Interviewer: How does a small helical protein grip a surface where an exposed tryptophan and several leucines lie among acidic side chains? The greasy groups favor burial, while the carboxylates need water or polar partners. This site belongs to 6-carboxytetrahydropterin synthase from Gammaproteobacteria.

The target sequence is: MWKERRFEAATRLSHAPEGDPRRSLHGHSYIVRLHLTAPLDELLGWTVDYGDVKSLFKPAYDQLDHFRLDEIAGMESGNTPSVLRWIRSQMAETLPQLDRIDLYESPGCGGFLQWGENGPALPADLR

The starting minibinder is: ARREVRRIQREIMRTLRNPSPDSPRRLRRGLMRIRRIVKRLGSLAALALITQLRVAVARQVLARGRSPRLVRRWERRALRVQRRMLAVV

In silico complex, binder last:
């Protein structure tokens, strides 16, 4: 199961090679997708409430939307892997069922972070 | 609100300690009732804690008949989360 949101943000890669246009401040229309482990929901016979996911993501979302990602406290750099790790750091304890995050900078361009084997939902031998 | 949450939390712990074929349904009902109270209070901290409690409860149920150590571990986790929840409701 997953919940998706869009946000507008600026970034820069100050350590990129000379001549790389990403060294300058530039913007993207990002799509972030939070994936939640479904088998845990089935065990107790209920489904995740997408409104709750939205509410719990809002504090992290509000730091991303309309900001410079390279300036966020705890952000390693303005690149996609750093943003993915930052989002995980904000959400992993709050949403224990979260086991993958996708981040798209543009249509067809992005990355993901996945940690399902040690995820909050189920031991591997019970999946 | 705090008294009702505590009462439901006690019911959850009794169910975890005394499993039956009806345990998943009873646990679901208790968790959903706490969630409803928490949503009306508007506390994000309590909302996050109910998601953590749900996972701890489900993992304790899964550990039954497989690992007594994991049963105790997830039961203790559920208690810790419940105490934190009472501090914010």
């Amino acid at each position: 199961m997953w919940k998706e949101r869009r946000f507008e943000a600026a970034t820069r890669l100050s350590h990129a090679p000379e001549g790389d246009p990403r060294r300058s401040l530039h913007g993207h229309s990002y799509i972030v997708r939070l994936h939640l482990t479904a088998p845990l929901d089935e065990l107790l016979g209920w489904t995740v409430d997408y409104g709750d996911v939205k509410s719990l993501f809002k504090p992290a979302y509000d730091q991303l939307d309309h900001f410079r990602l390279d300036e966020i406290a705890g952000m390693e750099s303005g690149n996609t892997p750093s943003v993915l790790r930052w989002i995980r750091s904000q959400m992993a304890e709050t949403l224990p069922q979260l086991d993958r995050i996708d981040l798209y900078e543009s249509p067809g361009c992005g990355g993901f972070l996945q940690w399902g084997e040690n995820g909050p939902a189920l031991p591997a031998d019970l999946r | 609100a705090r008294r009702e949450v505590r009462r439901i939390q006690r019911e959850i712990m009794r169910t975890l300690r005394n499993p039956s074929p009806d345990s998943p349904r009873r646990l679901r009902r208790g968790l959903m009732r706490i969630r409803r109270i928490v949503k009306r209070l508007g506390s994000l901290a309590a909302l996050a804690l109910i998601t953590q409690l749900r996972v701890a409860v489900a993992r304790q149920v899964l550990a039954r008949g497989r690992s007594p150590r994991l049963v105790r571990r997830w039961e203790r986790r559920a208690l810790r989360v419940q105490r934190r929840m009472l501090a914010v409701v």

Designer: Every structure and binding effect discussed here is a computational prediction, not a measurement. At the start, binder helix 2 lies against target Trp46 and forms salt bridges with target Asp49 and Asp52. Helix 3 runs along the target's leucines and its stretch from Glu93 to Gln97. Each step mutates the best design so far, called the reference, and is compared with it.

Interviewer: What does R28T/A48V/R66G do?

Designer: It is predicted to weaken binding greatly, leaving no reliable pose. In the reference, Arg28 in helix 2 touches target Trp46 and hydrogen-bonds to the Gly45 backbone, while Ala48 in helix 3 rests against target Thr94. The binder's loop residue Arg66 has no lasting contact. Losing the arginine's reach at 28 may matter, but the mutations cannot be separated.

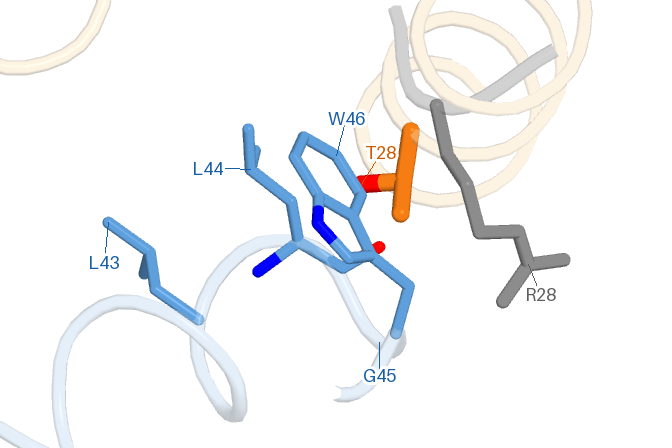
R28T is laid onto the earlier pose near target Leu43, Leu44, Gly45 and Trp46, with the old side chain gray, the new one orange and target residues blue. In every panel, a dashed line is a polar contact in that particular model; only those that persist from model to model count as bonds in the text.

Interviewer: And R28E/L31R/V55F?

Designer: Predicted binding is far weaker, with no dependable placement. Binder Arg28 and Leu31 normally cover target Trp46, and Val55 in helix 3 fits against target Leu40, Pro96 and Gln97. Reversing a charge, putting another beside the indole and crowding the valine's space are all plausible costs.

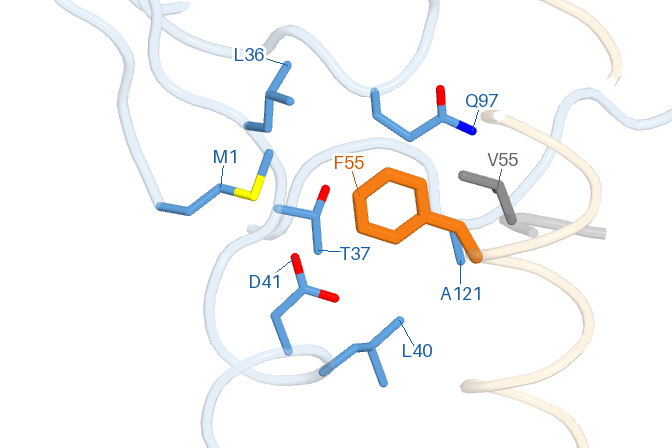
V55F is shown with target residues including Leu40, Asp41 and Gln97.

Interviewer: What about A48E alone?

Designer: Binding is predicted to stay about the same, so the reference stands. Glu48 keeps alanine's contact with target Thr94 and adds a hydrogen bond to it, and binder Arg28 gains one to the target's Leu44 backbone. However, binder Thr51 loses its bond to the Thr94 backbone, and Val55 leaves target Leu40. The changes may cancel.

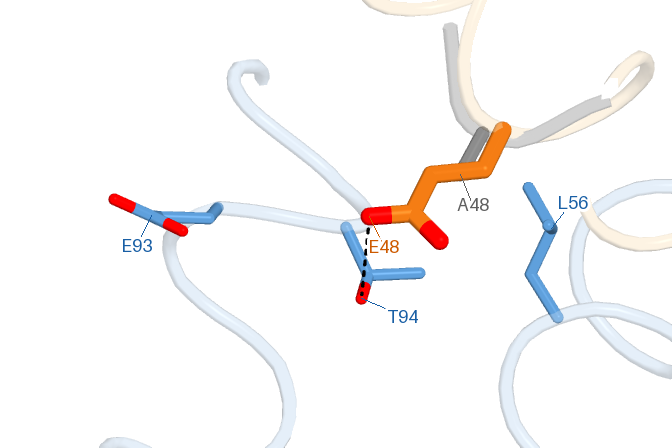
A48E is shown beside target Leu56, Glu93 and Thr94.

Interviewer: How does L47Y fare?

Designer: This mutation is predicted to weaken binding. Leu47 in helix 3 sits against target Asp52 and Leu56, whereas the tyrosine variant cannot be placed with confidence. Perhaps the ring is too large for that space.

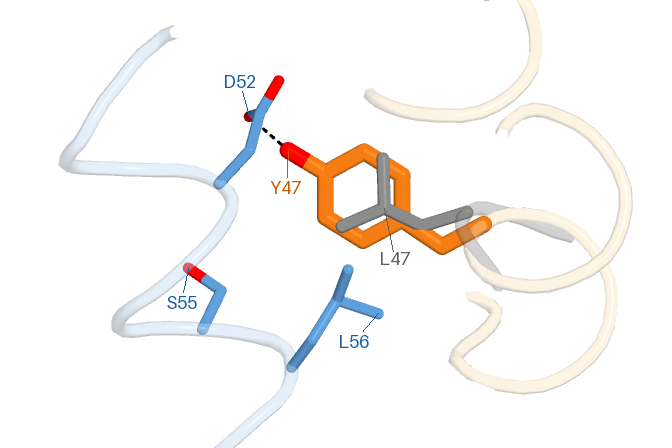
L47Y is shown with target Asp52, Ser55 and Leu56.

Interviewer: What happens with V81I?

Designer: It is predicted to strengthen binding and becomes the reference. Neither side chain at this helix 4 position keeps contact with the target, and binder Ala48 and Thr51 actually lose their hold on target Thr94. The contacts do not explain the gain.

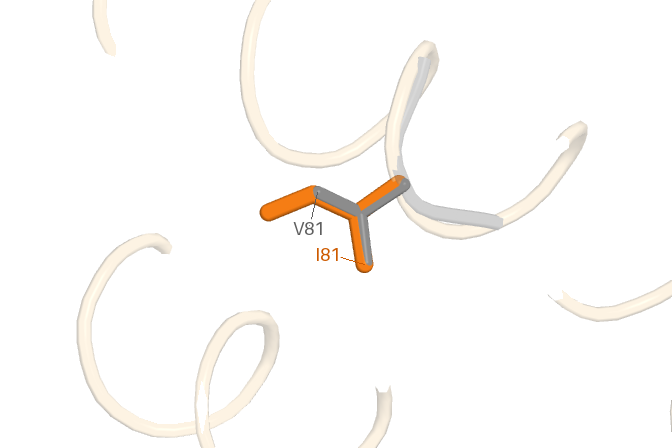
V81I is shown with no target residue near enough to draw.

Interviewer: Where does L44N/R54K lead?

Designer: To weaker predicted binding. Both lie in helix 3. The binder's Leu44 lies across target Ser55, Leu56 and Pro59, while asparagine offers only a hydrogen bond to the Ser55 backbone. Lys54 preserves arginine's salt bridge to target Asp41, contact with Trp46 and hydrogen bond to Gln97. That suggests lost packing at 44 is the cost, though this step does not isolate it.

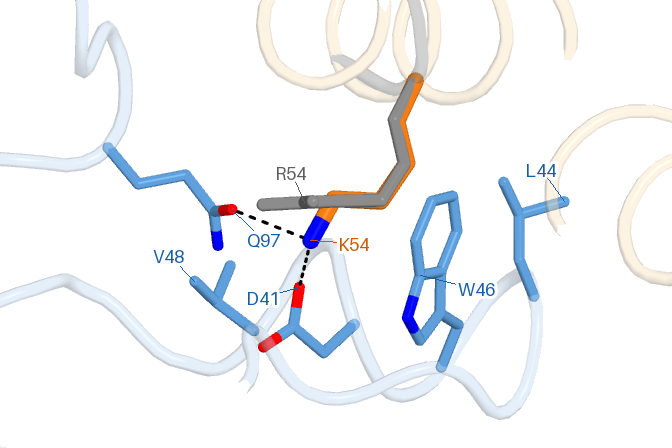
R54K is shown among target Asp41, Leu44, Trp46, Val48 and Gln97.

Interviewer: And R28Y/A48K?

Designer: The pair is predicted to weaken binding. Tyr28 stays on target Trp46 and trades contact with Gly45 for a hydrogen bond to Thr47. Lys48 reaches target Leu56 and Thr94, which alanine only grazes. Despite further new contacts, binder Met32 and Arg35 come off Trp46, and Leu27 leaves target Leu44. Disturbed helix 2 packing may outweigh the additions.

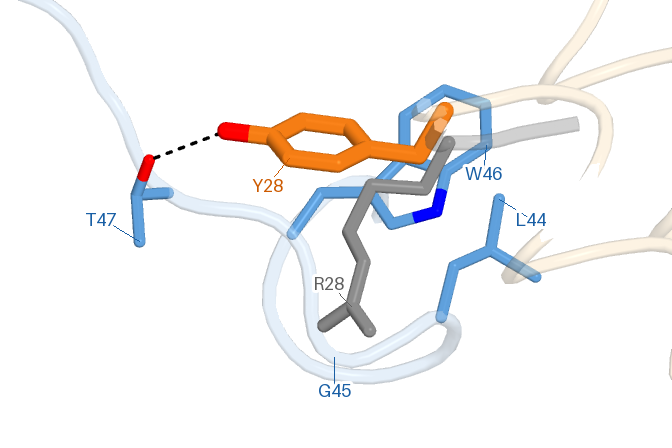
R28Y is shown near target Leu44, Gly45, Trp46 and Thr47.

Interviewer: What comes of L47F/R54I/V57Y?

Designer: Modelled binding weakens sharply, and no convincing pose emerges. These helix 3 mutations put a ring where Leu47 meets target Asp52 and Leu56, remove Arg54's polar links to target Asp41 and Gln97, and enlarge Val57, which only brushes target Leu44. Any of them could contribute.

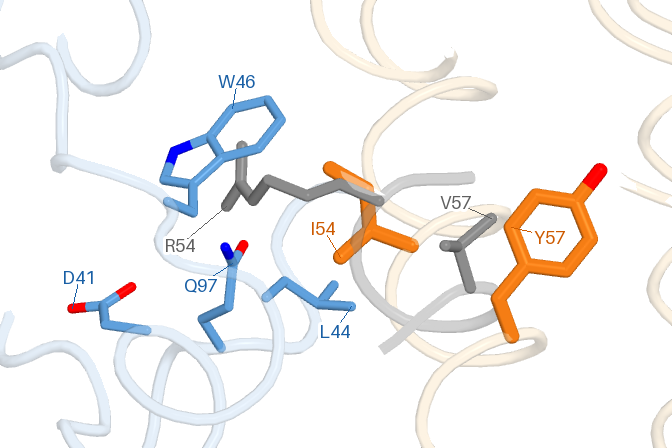
R54I and V57Y are shown with target Asp41, Leu44, Trp46 and Gln97.

Interviewer: How about M32I/R35E/L62P?

Designer: That is also predicted to weaken binding greatly, with the pose left uncertain. Binder Met32 and Arg35 both touch target Trp46, and Arg35 pairs with target Asp49 and Asp52, which would probably repel a glutamate. Binder Leu62 touches target Leu43, and proline there could distort helix 3 because it lacks a backbone NH.

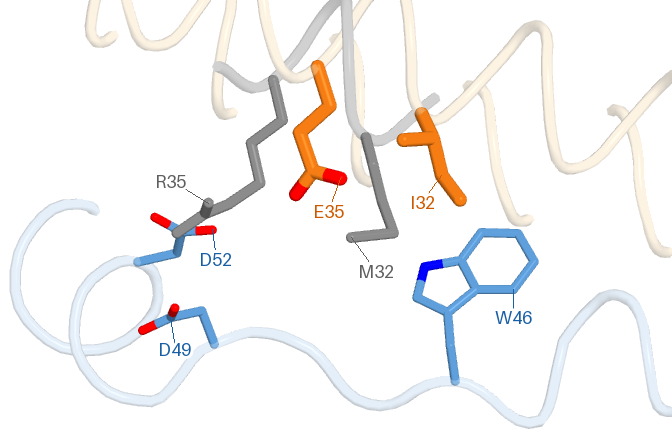
R35E and M32I are shown beside target Trp46, Asp49 and Asp52.

Interviewer: What does R54Q do by itself?

Designer: It is expected to weaken binding. Gln54 still touches target Trp46 but has neither the salt bridge to Asp41 nor the hydrogen bond to Gln97, and binder Ala58 leaves target Leu40. Binder Ala48 and Thr51 regain target Thr94, apparently without making up the difference.

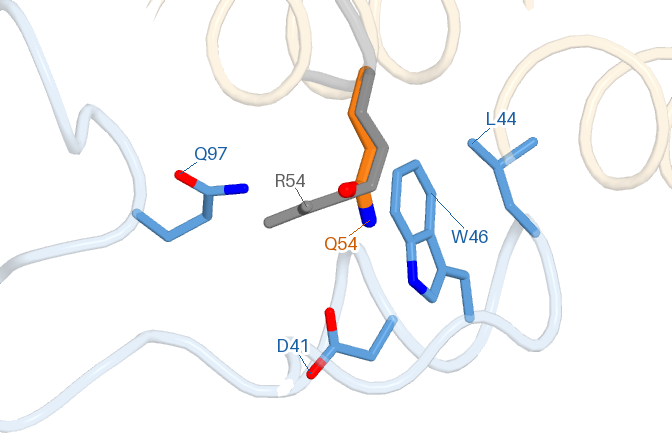
R54Q is shown with target Asp41, Leu44, Trp46 and Gln97.

Interviewer: And A58L?

Designer: The prediction is weaker binding. Ala58 in helix 3 nestles against target Leu40 and Leu44, but leucine touches only Leu40. Binder Arg54 also loses target Gln97, and binder Leu44 loses target Leu56, although Ala48 regains target Thr94. The extra bulk may nudge the helix out of place.

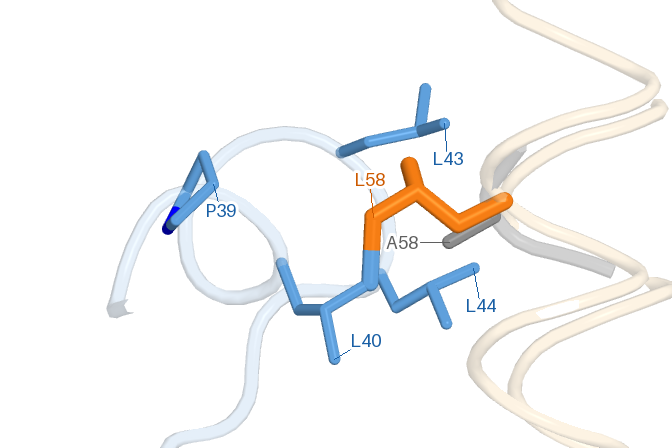
A58L is shown against target Pro39, Leu40, Leu43 and Leu44.

Interviewer: What is the result of T51Y/L62R?

Designer: Together they are predicted to strengthen binding, and both enter the reference. Thr51, in helix 3, touches only target Leu56. Tyrosine extends that packing to target Val48, Asp52 and Leu95, and hydrogen-bonds to Asp52 and the Asp49 backbone. A ring tipped with a hydroxyl suits this mixed surface. Arg62 keeps leucine's contact with target Leu43, so the visible change is at 51, though neither mutation is tested alone.

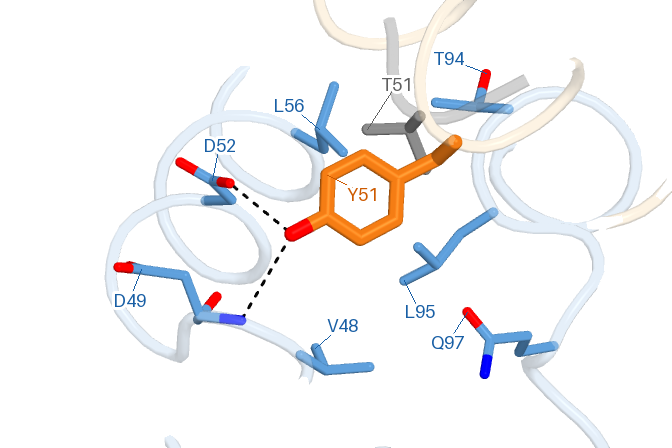
T51Y is shown among target residues including Val48, Asp49, Asp52, Leu56 and Leu95.

Interviewer: How does L47Y behave on this reference?

Designer: Here it is predicted to weaken binding severely. Leucine's fit against target Asp52 and Leu56 again gives way to an unreliable pose. Binder Tyr51 now touches those same residues, which may leave even less room.

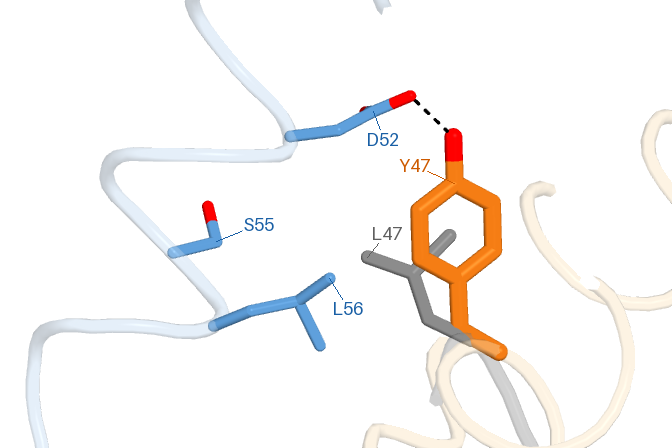
L47Y is shown near target Asp52, Ser55 and Leu56.

Interviewer: And R54Q on this reference?

Designer: This time it is predicted to strengthen binding, and it is carried forward. The salt bridge to target Asp41 goes, but Gln54 now keeps the hydrogen bond to target Gln97 along with the Trp46 contact. Binder Tyr51 gains packing with both while leaving target Leu56, and binder Arg84 loses its salt bridge to target Glu93. Tyrosine, a helical turn away, may help the shorter side chain fit. The same mutation can have opposite effects in different surroundings.

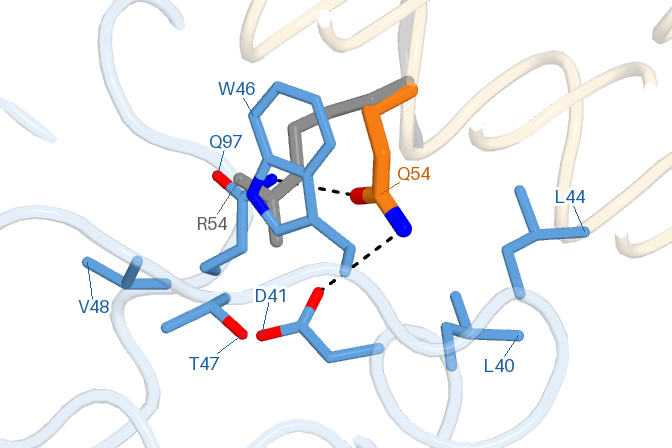
R54Q is shown with target residues including Asp41, Trp46, Val48 and Gln97.

Interviewer: What about A48S/I50V/Q54E?

Designer: Computed binding strengthens, making this the reference. Where alanine makes only glancing contact, Ser48 rests on target Thr94 and hydrogen-bonds to its backbone. Val50, also in helix 3, skims target Trp46 as isoleucine does. Glu54 keeps target Trp46 and Gln97 and adds target Leu44, despite a like charge nearby at Asp41. Target Leu56 regains binder Tyr51 and loses binder Leu44. The new contacts may outweigh the repulsion, but the gain belongs to the set.

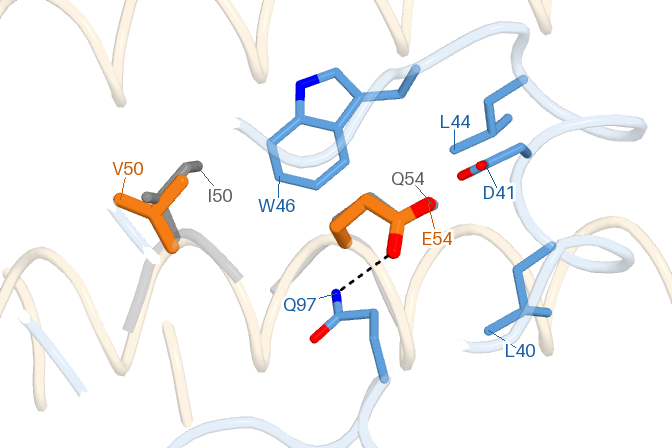
Q54E and I50V are shown with target Leu40, Asp41, Leu44, Trp46 and Gln97.

Interviewer: How does R35M/L44M compare?

Designer: It is predicted to weaken binding. Met35 still covers target Trp46 but cannot supply arginine's salt bridge to Asp52 or hydrogen bond to the Thr47 backbone. Binder Lys39 also stops packing against Asp52. Met44 touches target Ser55 as leucine does, so the lost polar contacts are the likelier cause.

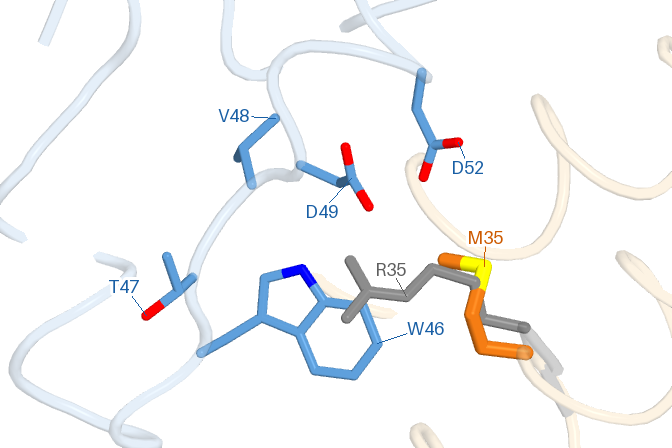
R35M is shown beside target Trp46, Thr47, Val48, Asp49 and Asp52.

Interviewer: And K39N/S48P?

Designer: Binding is predicted to weaken greatly. Lys39 in helix 2 forms salt bridges with target Asp49 and Asp52, while asparagine only hydrogen-bonds to Asp52. Pro48 touches target Leu56 and Thr94, but loses serine's hydrogen bond and may strain helix 3. Binder Arg28, Leu44 and Arg62 also lose packing with target Trp46, Ser55 and Leu43, respectively, suggesting a wider shift.

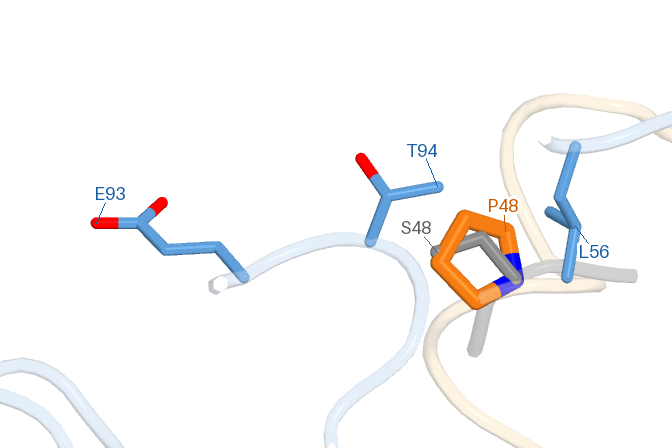
S48P is shown with target Leu56, Glu93 and Thr94.

Interviewer: Which design is best overall?

Designer: The one carrying A48S/I50V/T51Y/R54E/L62R/V81I. It is predicted to bind far more strongly than the start, with a confidently modelled interface.

Its sequence is: ARREVRRIQREIMRTLRNPSPDSPRRLRRGLMRIRRIVKRLGSLAALSLVYQLEVAVARQVRARGRSPRLVRRWERRALRIQRRMLAVV

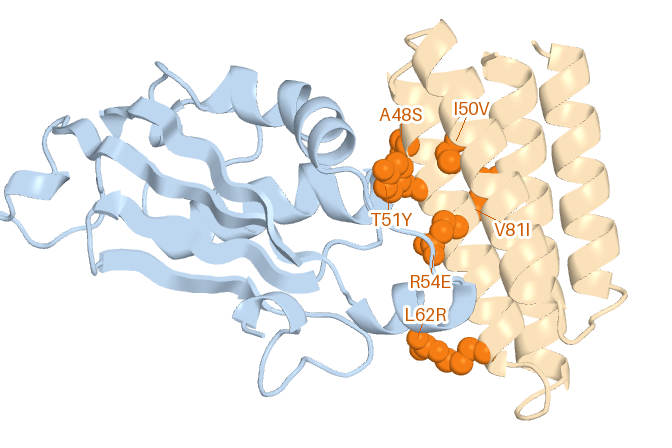
The whole final complex is shown with the target pale blue, the binder pale orange and side chains that differ from the start as orange spheres.

Interviewer: So what does this target want from a binder?

Designer: The predictions favor a helix 2 that surrounds target Trp46 with Leu31, Met32 and the long side chains of Arg28 and Arg35. They also favor positive charges at binder positions 35 and 39, facing target Asp49 and Asp52.

On helix 3, they favor leucines at 44 and 47, tyrosine at 51 for both packing and hydrogen bonding, and compact Val55 and Ala58 against target Leu40. Serine at 48 suits the target's Thr94 backbone, though its support, like the tyrosine's, comes from combined mutations. Position 54 appears to need a polar side chain that touches target Trp46 and reaches Gln97, and in designs with Tyr51 and Arg62 it need not be positive. In the final model, binder Arg62 and Arg84 also pair with target Glu117 and Glu93, respectively.

The predictions argue against aromatic rings at 47 and extra bulk at 58. With less certainty, because those mutations come in groups, they also argue against prolines in helix 3 and against removing helix 2's positive charges.